Engineer: A phenylalanine in a loop is the only aromatic residue at this site, which also carries many charges. It belongs to the putative regulatory protein SAMN05421659_106152 from Eubacteriales.

The target sequence: MTQLINIGFGNIVNSDKIVAIIAPDSAPAKRLVQNSKETGNVVDATQGRRTRAVIITDSAHVILSALLPETISGRYKGEDNE

The starting antibody Fv: VH: EVQLVESGGGLIQPGGSLRLSCVVSGFTFSDNLMSWIRQAPGKGLEWVSVILISGEIHYADSVKGRFTISRDSSQNTLYLQMNSLRAEDTAVYYCARLLGNRNAWGQGTLVTVSS VL: DIQMTQSPSPLSASVGDRVTITCQASQDVIEVLNWYQQKPGKAPKLLIHDVDILKAGVPSRFSGSGSGTDFTFTISSLQPEDIATYYCQQFHDDGITFGGGTKVEIK

Here is the predicted structure of the unmutated complex.
């Protein structure tokens, strides 16, 4: 099911295009962001705020968000309890 | 069924220590952000501490250096170690999962700090 | 820390009235702004998360709006069971802050 998810500052992502949402501080995440910068595939949606999430898309673009991964995840419909 | 049950509250003298426990059931503990929130009698809600899924921890300024949040995933338990307690720490302490539609709170445990 | 200023406090209204509560954040909270209801002797209950998303099972008379630093919670037609204290809450980045609360009473 397609959901449109606000990832901060009015930036909206199609949930069907998200492969993963990861924290920015791990070595793999840092390498991914750096490699994507070198290929021009980074979208910075932070407006200069601290990056808190790295959104990996199915098009090889990486989106940087100032929202925590938990926050973005919480905007999806929950399955644990209703 | 999601349940959060706080325990460990009681009467303690200023300068004393107390450890609160929150036993959770109905969800995978380590996949959720967990928080302690307190409410002094007749007053509003005050955030105390949070532990994120990543393990990153934050505290309110009023408790920094005195309180420690921790978790034991093998026992599905969140802890709050409270040291150097003061009269202004008197409150009902709630354990909560603060995650959008899956938000859930315990019933609270009363901590009274009095001579 | 982000400060949350909530008004009015308290608020008196009649059954059937439109009730409006506002919160102002000291900085942009990137719409991580929630609204809770608390009745005496009970734990808080989440009504609205991320500004305007109703939690499942919450009646449609409750709504939220706002952006940036200014947020509004509305009860379109106050019911007797809505007598409670209402809190806004932000959770962006480093910590969590609640507003001071608005006790809603019947005139």
């Amino acid at each position: 099911m397609t959901q449109l998810i606000n990832i901060g500052f009015g930036n909206i992502v199609n949930s069907d295009k998200i492969v993963a949402i990861i924290a920015p501080d791990s070595a793999p995440a840092k390498r991914l962001v750096q490699n994507s910068k070198e290929t021009g595939n980074v979208v910075d949606a932070t407006q200069g705020r601290r990056t808190r999430a790295v959104i990996i898309t199915d098009s090889a673009h990486v989106i940087l968000s100032a929202l925590l991964p938990e926050t973005i995840s919480g905007r999806y419909k929950g399955e644990d309890n209703e | 069924e999601v349940q959060l049950v706080e325990s460990g509250g009681g009467l303690i003298q200023p300068g004393g220590s107390l450890r609160l426990s929150c036993v959770v059931s109905g969800f995978t503990f380590s996949d959720n952000l967990m928080s302690w929130i307190r409410q002094a009698p007749g007053k509003g809600l005050e955030w105390v501490s949070v532990i994120l899924i990543s393990g990153e921890i934050h505290y309110a300024d009023s408790v920094k250096g005195r309180f420690t949040i921790s978790r034991d995933s093998s026992q599905n338990t969140l802890y709050l170690q409270m040291n150097s307690l003061r009269a202004e720490d008197t409150a009902v302490y709630y354990c909560a999962r603060l995650l959008g539609n899956r938000n859930a709170w315990g019933q609270g445990t009363l901590v009274t700090v009095s001579s | 820390d982000i400060q949350m200023t909530q008004s009015p406090s308290p608020l008196s209204a009649s059954v059937g009235d439109r009730v409006t509560i506002t919160c102002q954040a000291s900085q942009d909270v990137i719409e991580v702004l929630n609204w809770y209801q608390q009745k005496p002797g009970k734990a808080p209950k989440l009504l609205i998360h991320d500004v305007d998303i109703l939690k499942a099972g919450v009646p449609s008379r409750f709504s939220g709006s706002g952006s940036g630093t200014d947020f509004t919670f509305t009860i379109s037609s106050l019911q007797p069971e809505d007598i409670a204290t209402y809190y806004c809450q932000q959770f962006h980045d480093d910590g969590i802050t609640f507003g001071g609360g608005t006790k809603v009473e019947i005139k």

Analyst: Every structure and outcome here is a model's estimate, and none is a measurement. Numbering runs sequentially along each chain. Antibody residues carry VH or VL, and the rest are the target's. The template is the best design so far.

Engineer: VH Phe27, in CDR-H1, has no steady target contact. Would you expect VH F27M to loosen the antibody's hold?

Analyst: No, the predicted hold is about the same. Methionine reaches Glu82, at the target's very end, apparently to little effect. The template stays.

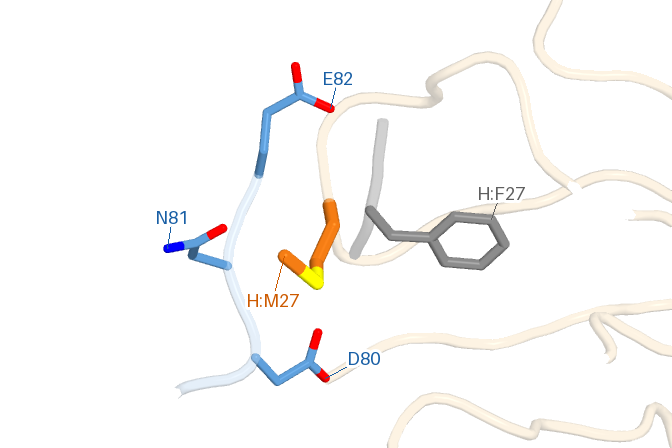
VH F27M near Asp80, Asn81 and Glu82, with the old side chain gray, the new orange and target residues blue. Here and below, any dashes link polar atoms that lie close in one sampled model; the text counts only contacts that most of the models share.

Engineer: VH Arg102 forms a salt bridge with Asp80, VL Asp50 forms one with Arg75, and VL His92 rests on Ala66. How does VH R102N with VL D50W/H92R affect recognition?

Analyst: Predicted recognition suffers badly, and no reliable pose emerges. Removing both charge pairs is a plausible cause, though the replacements can't be judged separately.

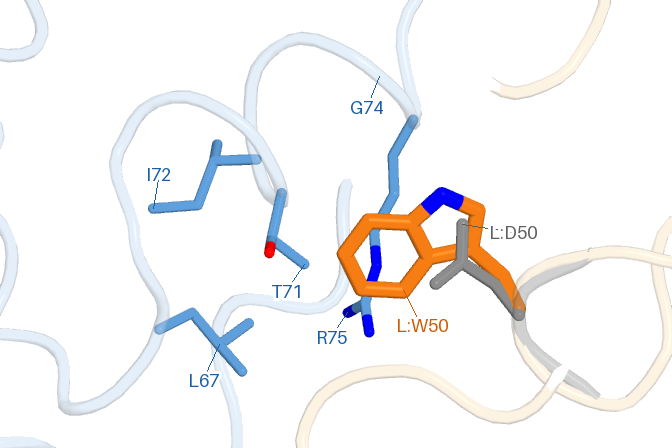
VL D50W, overlaid on the template's pose, near Thr71, Gly74 and Arg75.

Engineer: VL Ile30 lies against Gly8, Phe9 and Leu67, its backbone bonding to Arg75. VL Asp50 pairs with Arg75, and VL Asp93 with Arg52. Does VL I30L/D50Y/D93V make a stronger or weaker binder?

Analyst: Much weaker, by prediction, with no trustworthy placement. Leucine is a conservative change, so I suspect the loss of the acids facing those arginines.

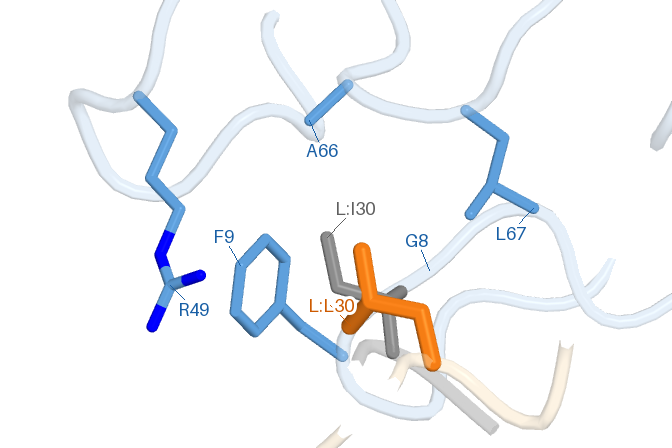
VL I30L near Gly8, Phe9 and Leu67.

Engineer: VH Asn101, in CDR-H3, makes no lasting contact. Would VH N101P strengthen the grip?

Analyst: Yes, it strengthens predicted binding and becomes the template. Proline settles against Gly74, Gly78 and Glu79. Glycines leave room for its ring, which may also stiffen the loop. New salt bridges join VH Asp31 to Lys77 and VH Arg97 to Asp80, although VL Ile30 loses its bond to Arg75.

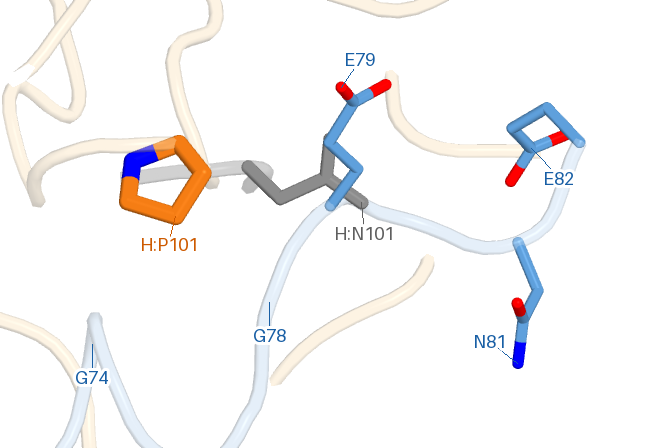
VH N101P near Gly74, Gly78 and Glu79.

Engineer: VH Leu99 sits on Glu70 and Gly74, and VL Ile30 on Gly8, Phe9 and Leu67. Is VH L99I with VL I30Y something I'd regret ordering?

Analyst: Probably, as predicted binding gets far worse. Isoleucine only grazes Glu70 and Gly74. Tyrosine keeps Phe9 and Leu67 and bonds to Arg49, but VL Asp28 loses its own bond there, and the Lys77 bridge goes. Either change of shape could disturb the fit.

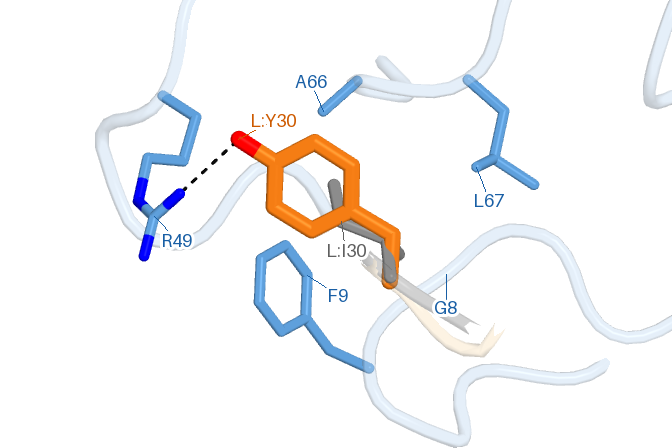
VL I30Y near Phe9, Arg49 and Leu67.

Engineer: VL Ile30 covers that same patch, and VL His92 now hydrogen-bonds to the backbone of Ala66. Does VL I30L/H92G outperform the template?

Analyst: No, they are predicted to perform alike, so the template stands. Leucine covers Phe9, Ala66 and Leu67 and restores the backbone bond to Arg75, while glycine hardly reaches the target. VL Glu31 gains a bond to Asn6, but bridges to Lys77 and Arg52 disappear, perhaps cancelling the gains.

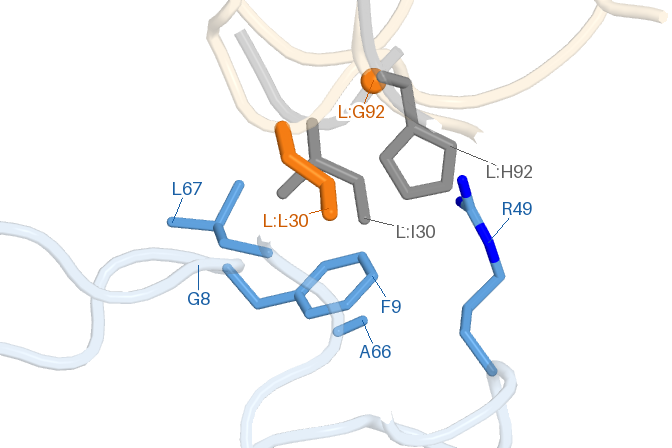
VL I30L/H92G near Phe9, Ala66 and Leu67.

Engineer: VH Glu56 pairs with Arg52 but lies near the like charge of Asp25. VL Phe91 rests on Leu68, and VL His92 bonds to Ala66. Would you expect VH E56D with VL F91H/H92L to loosen the hold?

Analyst: No, the modelled hold tightens, making this the template. VH Asp56 withdraws from the target, VL His91 skims Leu68 and Thr71, and VL Leu92 lies against Arg52. VL Gln27 gains a bond to Arg49, while VL Asp94 loses Arg50. Less repulsion, or leucine fitting along arginine's hydrocarbon stem, might explain it, but neither is isolated.

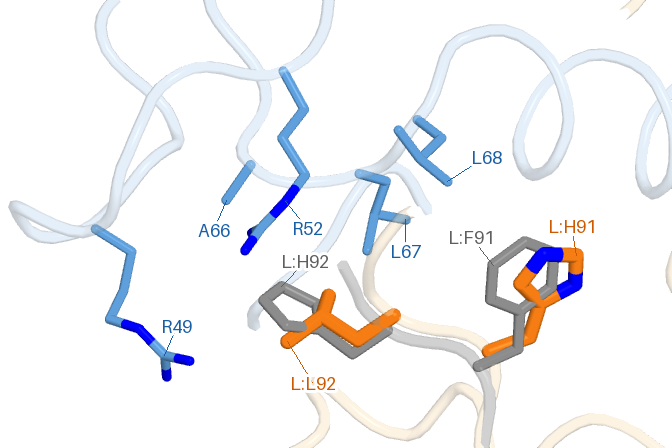
VL F91H/H92L near Arg52, Ala66 and Leu68.

Engineer: With VL Leu92 lying on Arg52, can you help me understand what VL L92Y does to recognition?

Analyst: It suffers greatly in the prediction. Tyrosine contacts Ala66 and makes a backbone bond to Arg52, which VL Asp94 also picks up. However, VL Gln27 and VL Asp28 both lose their bonds to Arg49. The large ring probably shifts the neighbouring CDR-L1.

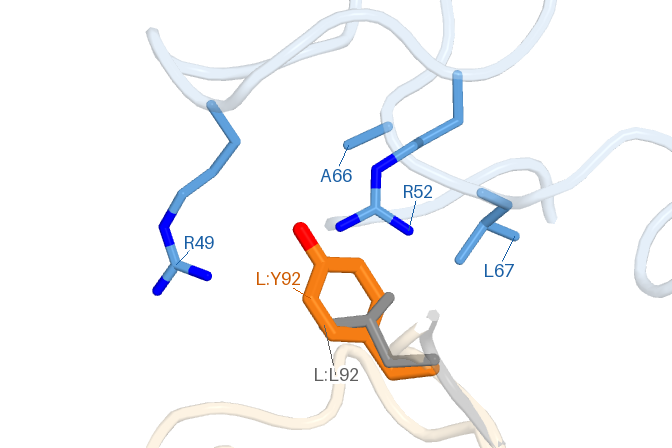
VL L92Y near Arg49, Arg52 and Ala66.

Engineer: VH Leu52 touches Glu70. VH Arg102 runs along Lys77, bonds to the Gly78 backbone and pairs with Asp80. Would you call VH L52I/R102E stronger or weaker?

Analyst: Far weaker, the model suggests, and it finds no dependable pose. The charge reversal is the likelier culprit, since it would set an acid beside Glu79 and Asp80.

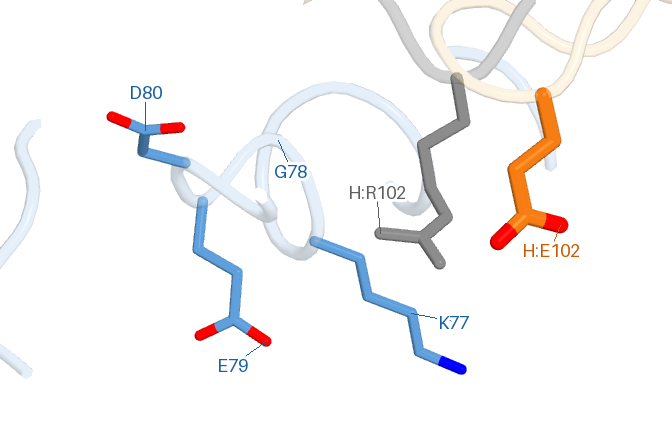
VH R102E near Lys77, Gly78, Glu79 and Asp80.

Engineer: VH Leu52 still touches Glu70, and VH Asn103 just brushes Asp80. Would VH L52T/N103S strengthen the grip?

Analyst: No, expected binding stays roughly where it is, and so does the template. Threonine scarcely reaches Glu70, serine has no steady contact, and the Lys77 bridge drops out. Neither original side chain seems essential.

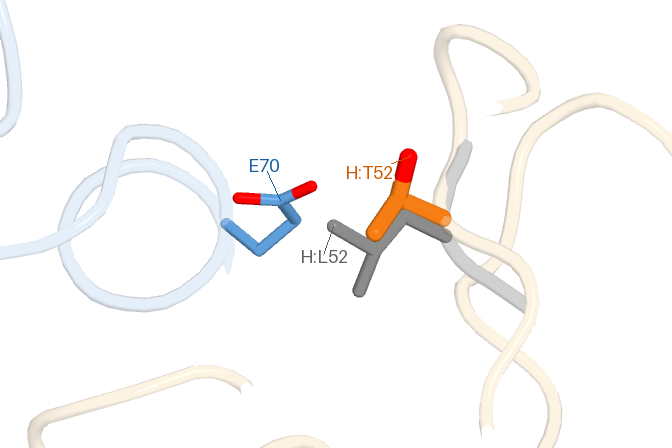
VH L52T near Glu70.

Engineer: VH Arg102 holds Lys77, Gly78 and Asp80, VH Asn103 brushes Asp80, and VL Asp50 pairs with Arg75. Would I regret ordering VH R102H/N103R with VL D50A?

Analyst: Probably, because computed binding falls sharply. Histidine contacts Glu82 instead, the new arginine bonds to the Gly74 backbone, and alanine barely meets Arg75. VH Asp31 also releases Lys77. The new hydrogen bonds seem a poor exchange for the charge pairs.

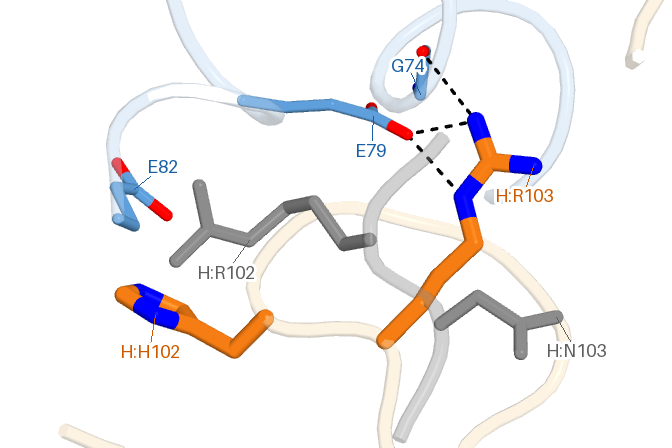
VH R102H/N103R, with the template overlaid on the new pose, near Gly74, Glu79 and Glu82.

Engineer: VH Phe29 has no regular contact, VH Ile53 leans on Glu70, and VH Asn103 is marginal at Asp80. Does VH F29V/I53W/N103G outperform the template?

Analyst: No, it is predicted to underperform badly. Tryptophan spans Glu70 and Ser73, valine and glycine make no steady contact, and VH Asp31 loses both links to Lys77. Added bulk, or losing a phenylalanine that typically supports CDR-H1 from within, might displace that loop.

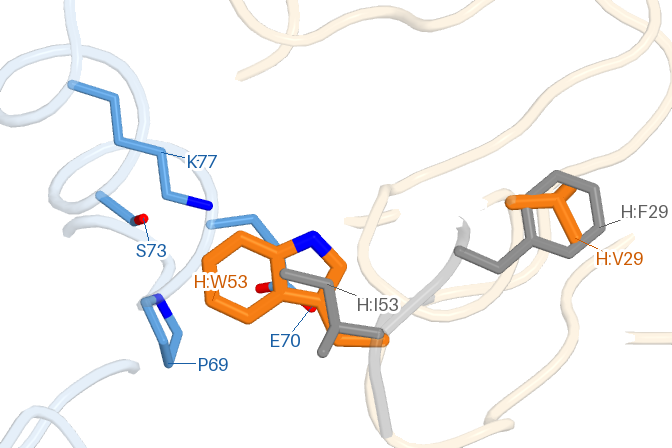
VH F29V/I53W near Glu70, Ser73 and Lys77.

Engineer: VH Leu52 meets Glu70, VH Arg97 pairs with Asp80, and VL Lys55 with Glu79. Would you expect VH L52Y/R97L with VL K55R to loosen the hold?

Analyst: Yes, the predicted hold loosens drastically, leaving no credible pose. VL K55R preserves its charge, so suspicion falls more on removing a partner of Asp80, or on tyrosine's bulk.

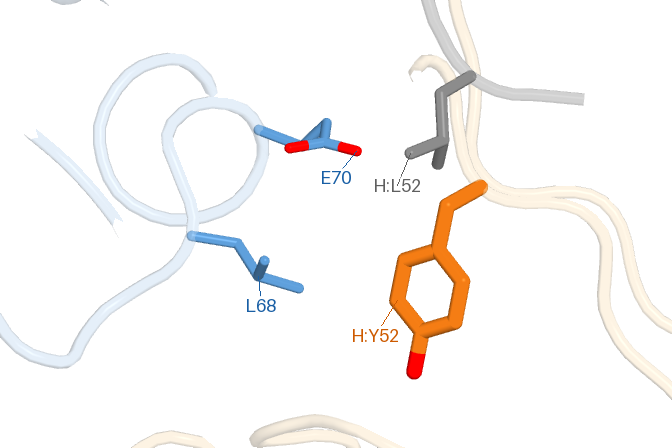
VH L52Y near Leu68 and Glu70.

Engineer: VH Leu99 covers Glu70 and Gly74, VH Asn103 grazes Asp80, and VL Leu92 lies on Arg52. What does VH L99F/N103D with VL L92M do to recognition?

Analyst: Modelled recognition suffers severely, and the placement is too uncertain to read contacts. Phenylalanine could crowd the helix, aspartate could repel Asp80, or methionine could fit Arg52 less well.

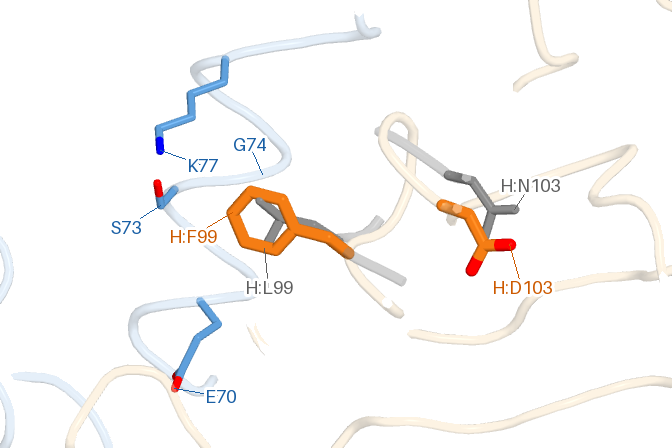
VH L99F/N103D near Glu70, Gly74 and Lys77.

Engineer: VH Pro101 nestles against Gly74, Gly78 and Glu79, and VL Leu92 against Arg52. Is VH P101K with VL L92I stronger or weaker?

Analyst: Much weaker, as computed. Lysine contacts Gly78 and Glu79 but leaves Gly74, isoleucine only skims Arg52 and its neighbours, and VH Asp31 loses Lys77. Close fit seems to matter here, though I can't divide the blame.

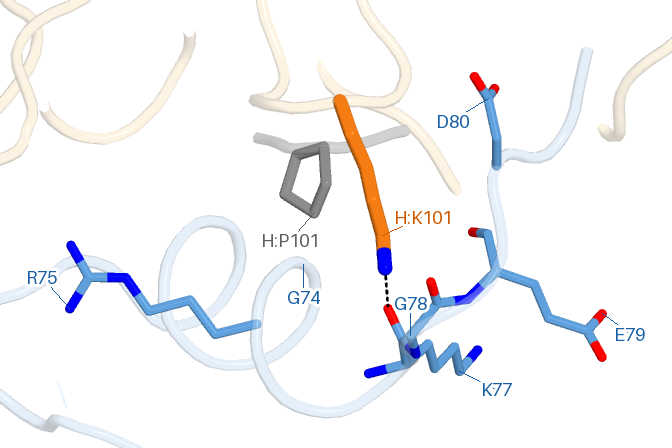
VH P101K near Gly74, Gly78 and Glu79.

Engineer: VL Asp50, in CDR-L2, pairs with Arg75. Would VL D50N strengthen the grip?

Analyst: No, the predicted grip weakens greatly. Asparagine still hydrogen-bonds to Arg75, but that salt bridge is gone, as are those from VH Asp31 to Lys77 and VH Arg102 to Asp80. With size nearly unchanged, the charge looks crucial. That fits the poor candidates carrying tryptophan, tyrosine or alanine here.

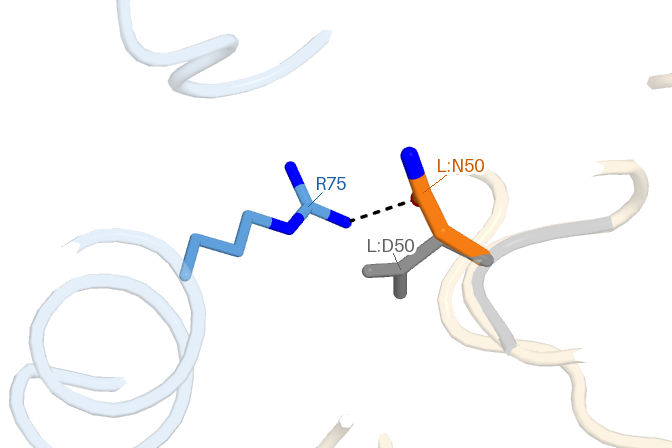
VL D50N near Arg75.

Engineer: VH Leu52 rests on Glu70, while VL Glu31 hardly reaches Asn6 and Arg75. Is VH L52R with VL E31D something I'd regret ordering?

Analyst: No, predicted binding improves, and this becomes the template. VH Arg52 forms a salt bridge with Glu70, VL Asp31 forms one with Arg75, and VL Asp28 now pairs with Arg49. Some packing by CDR-H3 is lost. Better charge matching is the likely reason, though either replacement could supply most of the gain.

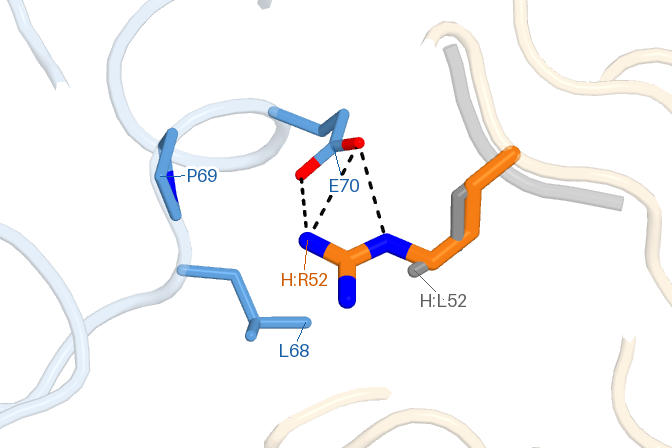
VH L52R near Leu68, Pro69 and Glu70.

Engineer: VH Asp31 holds Lys77 by a backbone bond and a salt bridge, and VL Leu92 lies on the target's Arg52. Does VH D31S with VL L92D outperform the template?

Analyst: No, it falls far short in the prediction. Serine keeps only a hydrogen bond to Lys77. VL Asp92 pairs with Arg49 in place of leucine's packing, and VH Arg52 loses Glu70. A new charge pair apparently can't repay those losses.

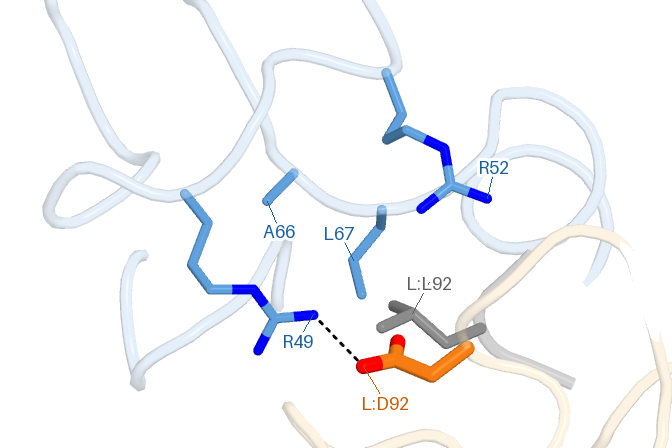
VL L92D near Arg49, Arg52 and Ala66.

Engineer: Which design comes out best?

Analyst: The one carrying VH L52R/E56D/N101P and VL E31D/F91H/H92L. It is predicted to bind far better than the start, with a confidently modelled interface.

Its sequence: VH: EVQLVESGGGLIQPGGSLRLSCVVSGFTFSDNLMSWIRQAPGKGLEWVSVIRISGDIHYADSVKGRFTISRDSSQNTLYLQMNSLRAEDTAVYYCARLLGPRNAWGQGTLVTVSS VL: DIQMTQSPSPLSASVGDRVTITCQASQDVIDVLNWYQQKPGKAPKLLIHDVDILKAGVPSRFSGSGSGTDFTFTISSLQPEDIATYYCQQHLDDGITFGGGTKVEIK

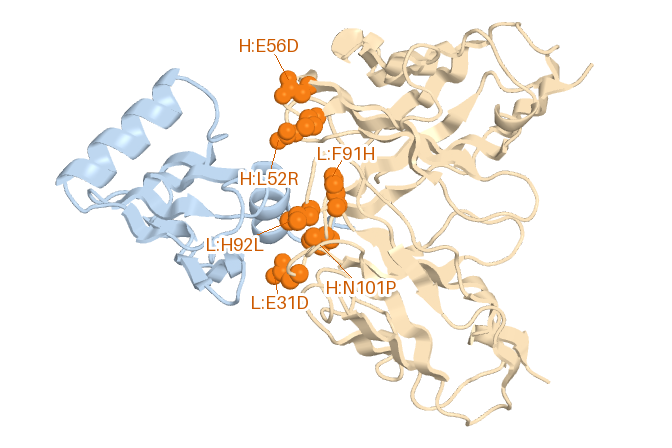
The whole final complex, with the target pale blue, the antibody pale orange and side chains that differ from the start as orange spheres.

Engineer: So what does this target want from a binder?

Analyst: The predictions favor matched charges around closely fitting nonpolar contacts. Acids suit its basic residues: VL Asp50 and VL Asp31 at Arg75, VL Asp28 at Arg49, VL Asp93 at Arg50 and Arg52, and VH Asp31 at Lys77. Bases suit its acids: VH Arg52 at Glu70, VH Arg97 and VH Arg102 at Asp80, and VL Lys55 at Glu79.

For packing, they favor VH Pro101 against the helix and loop glycines, VH Leu99 and VH Ile53 on Glu70, isoleucine or leucine at VL 30 over Phe9 and Leu67, and VL Leu92 along Arg52.

They argue against neutralising or reversing the paired charges, and against adding large aromatics at these contacts. The clearest single-replacement evidence supports proline at VH 101, keeping the charge at VL 50, and avoiding tyrosine at VL 92. The rest relies on modelled contacts and combined replacements, so it is less certain.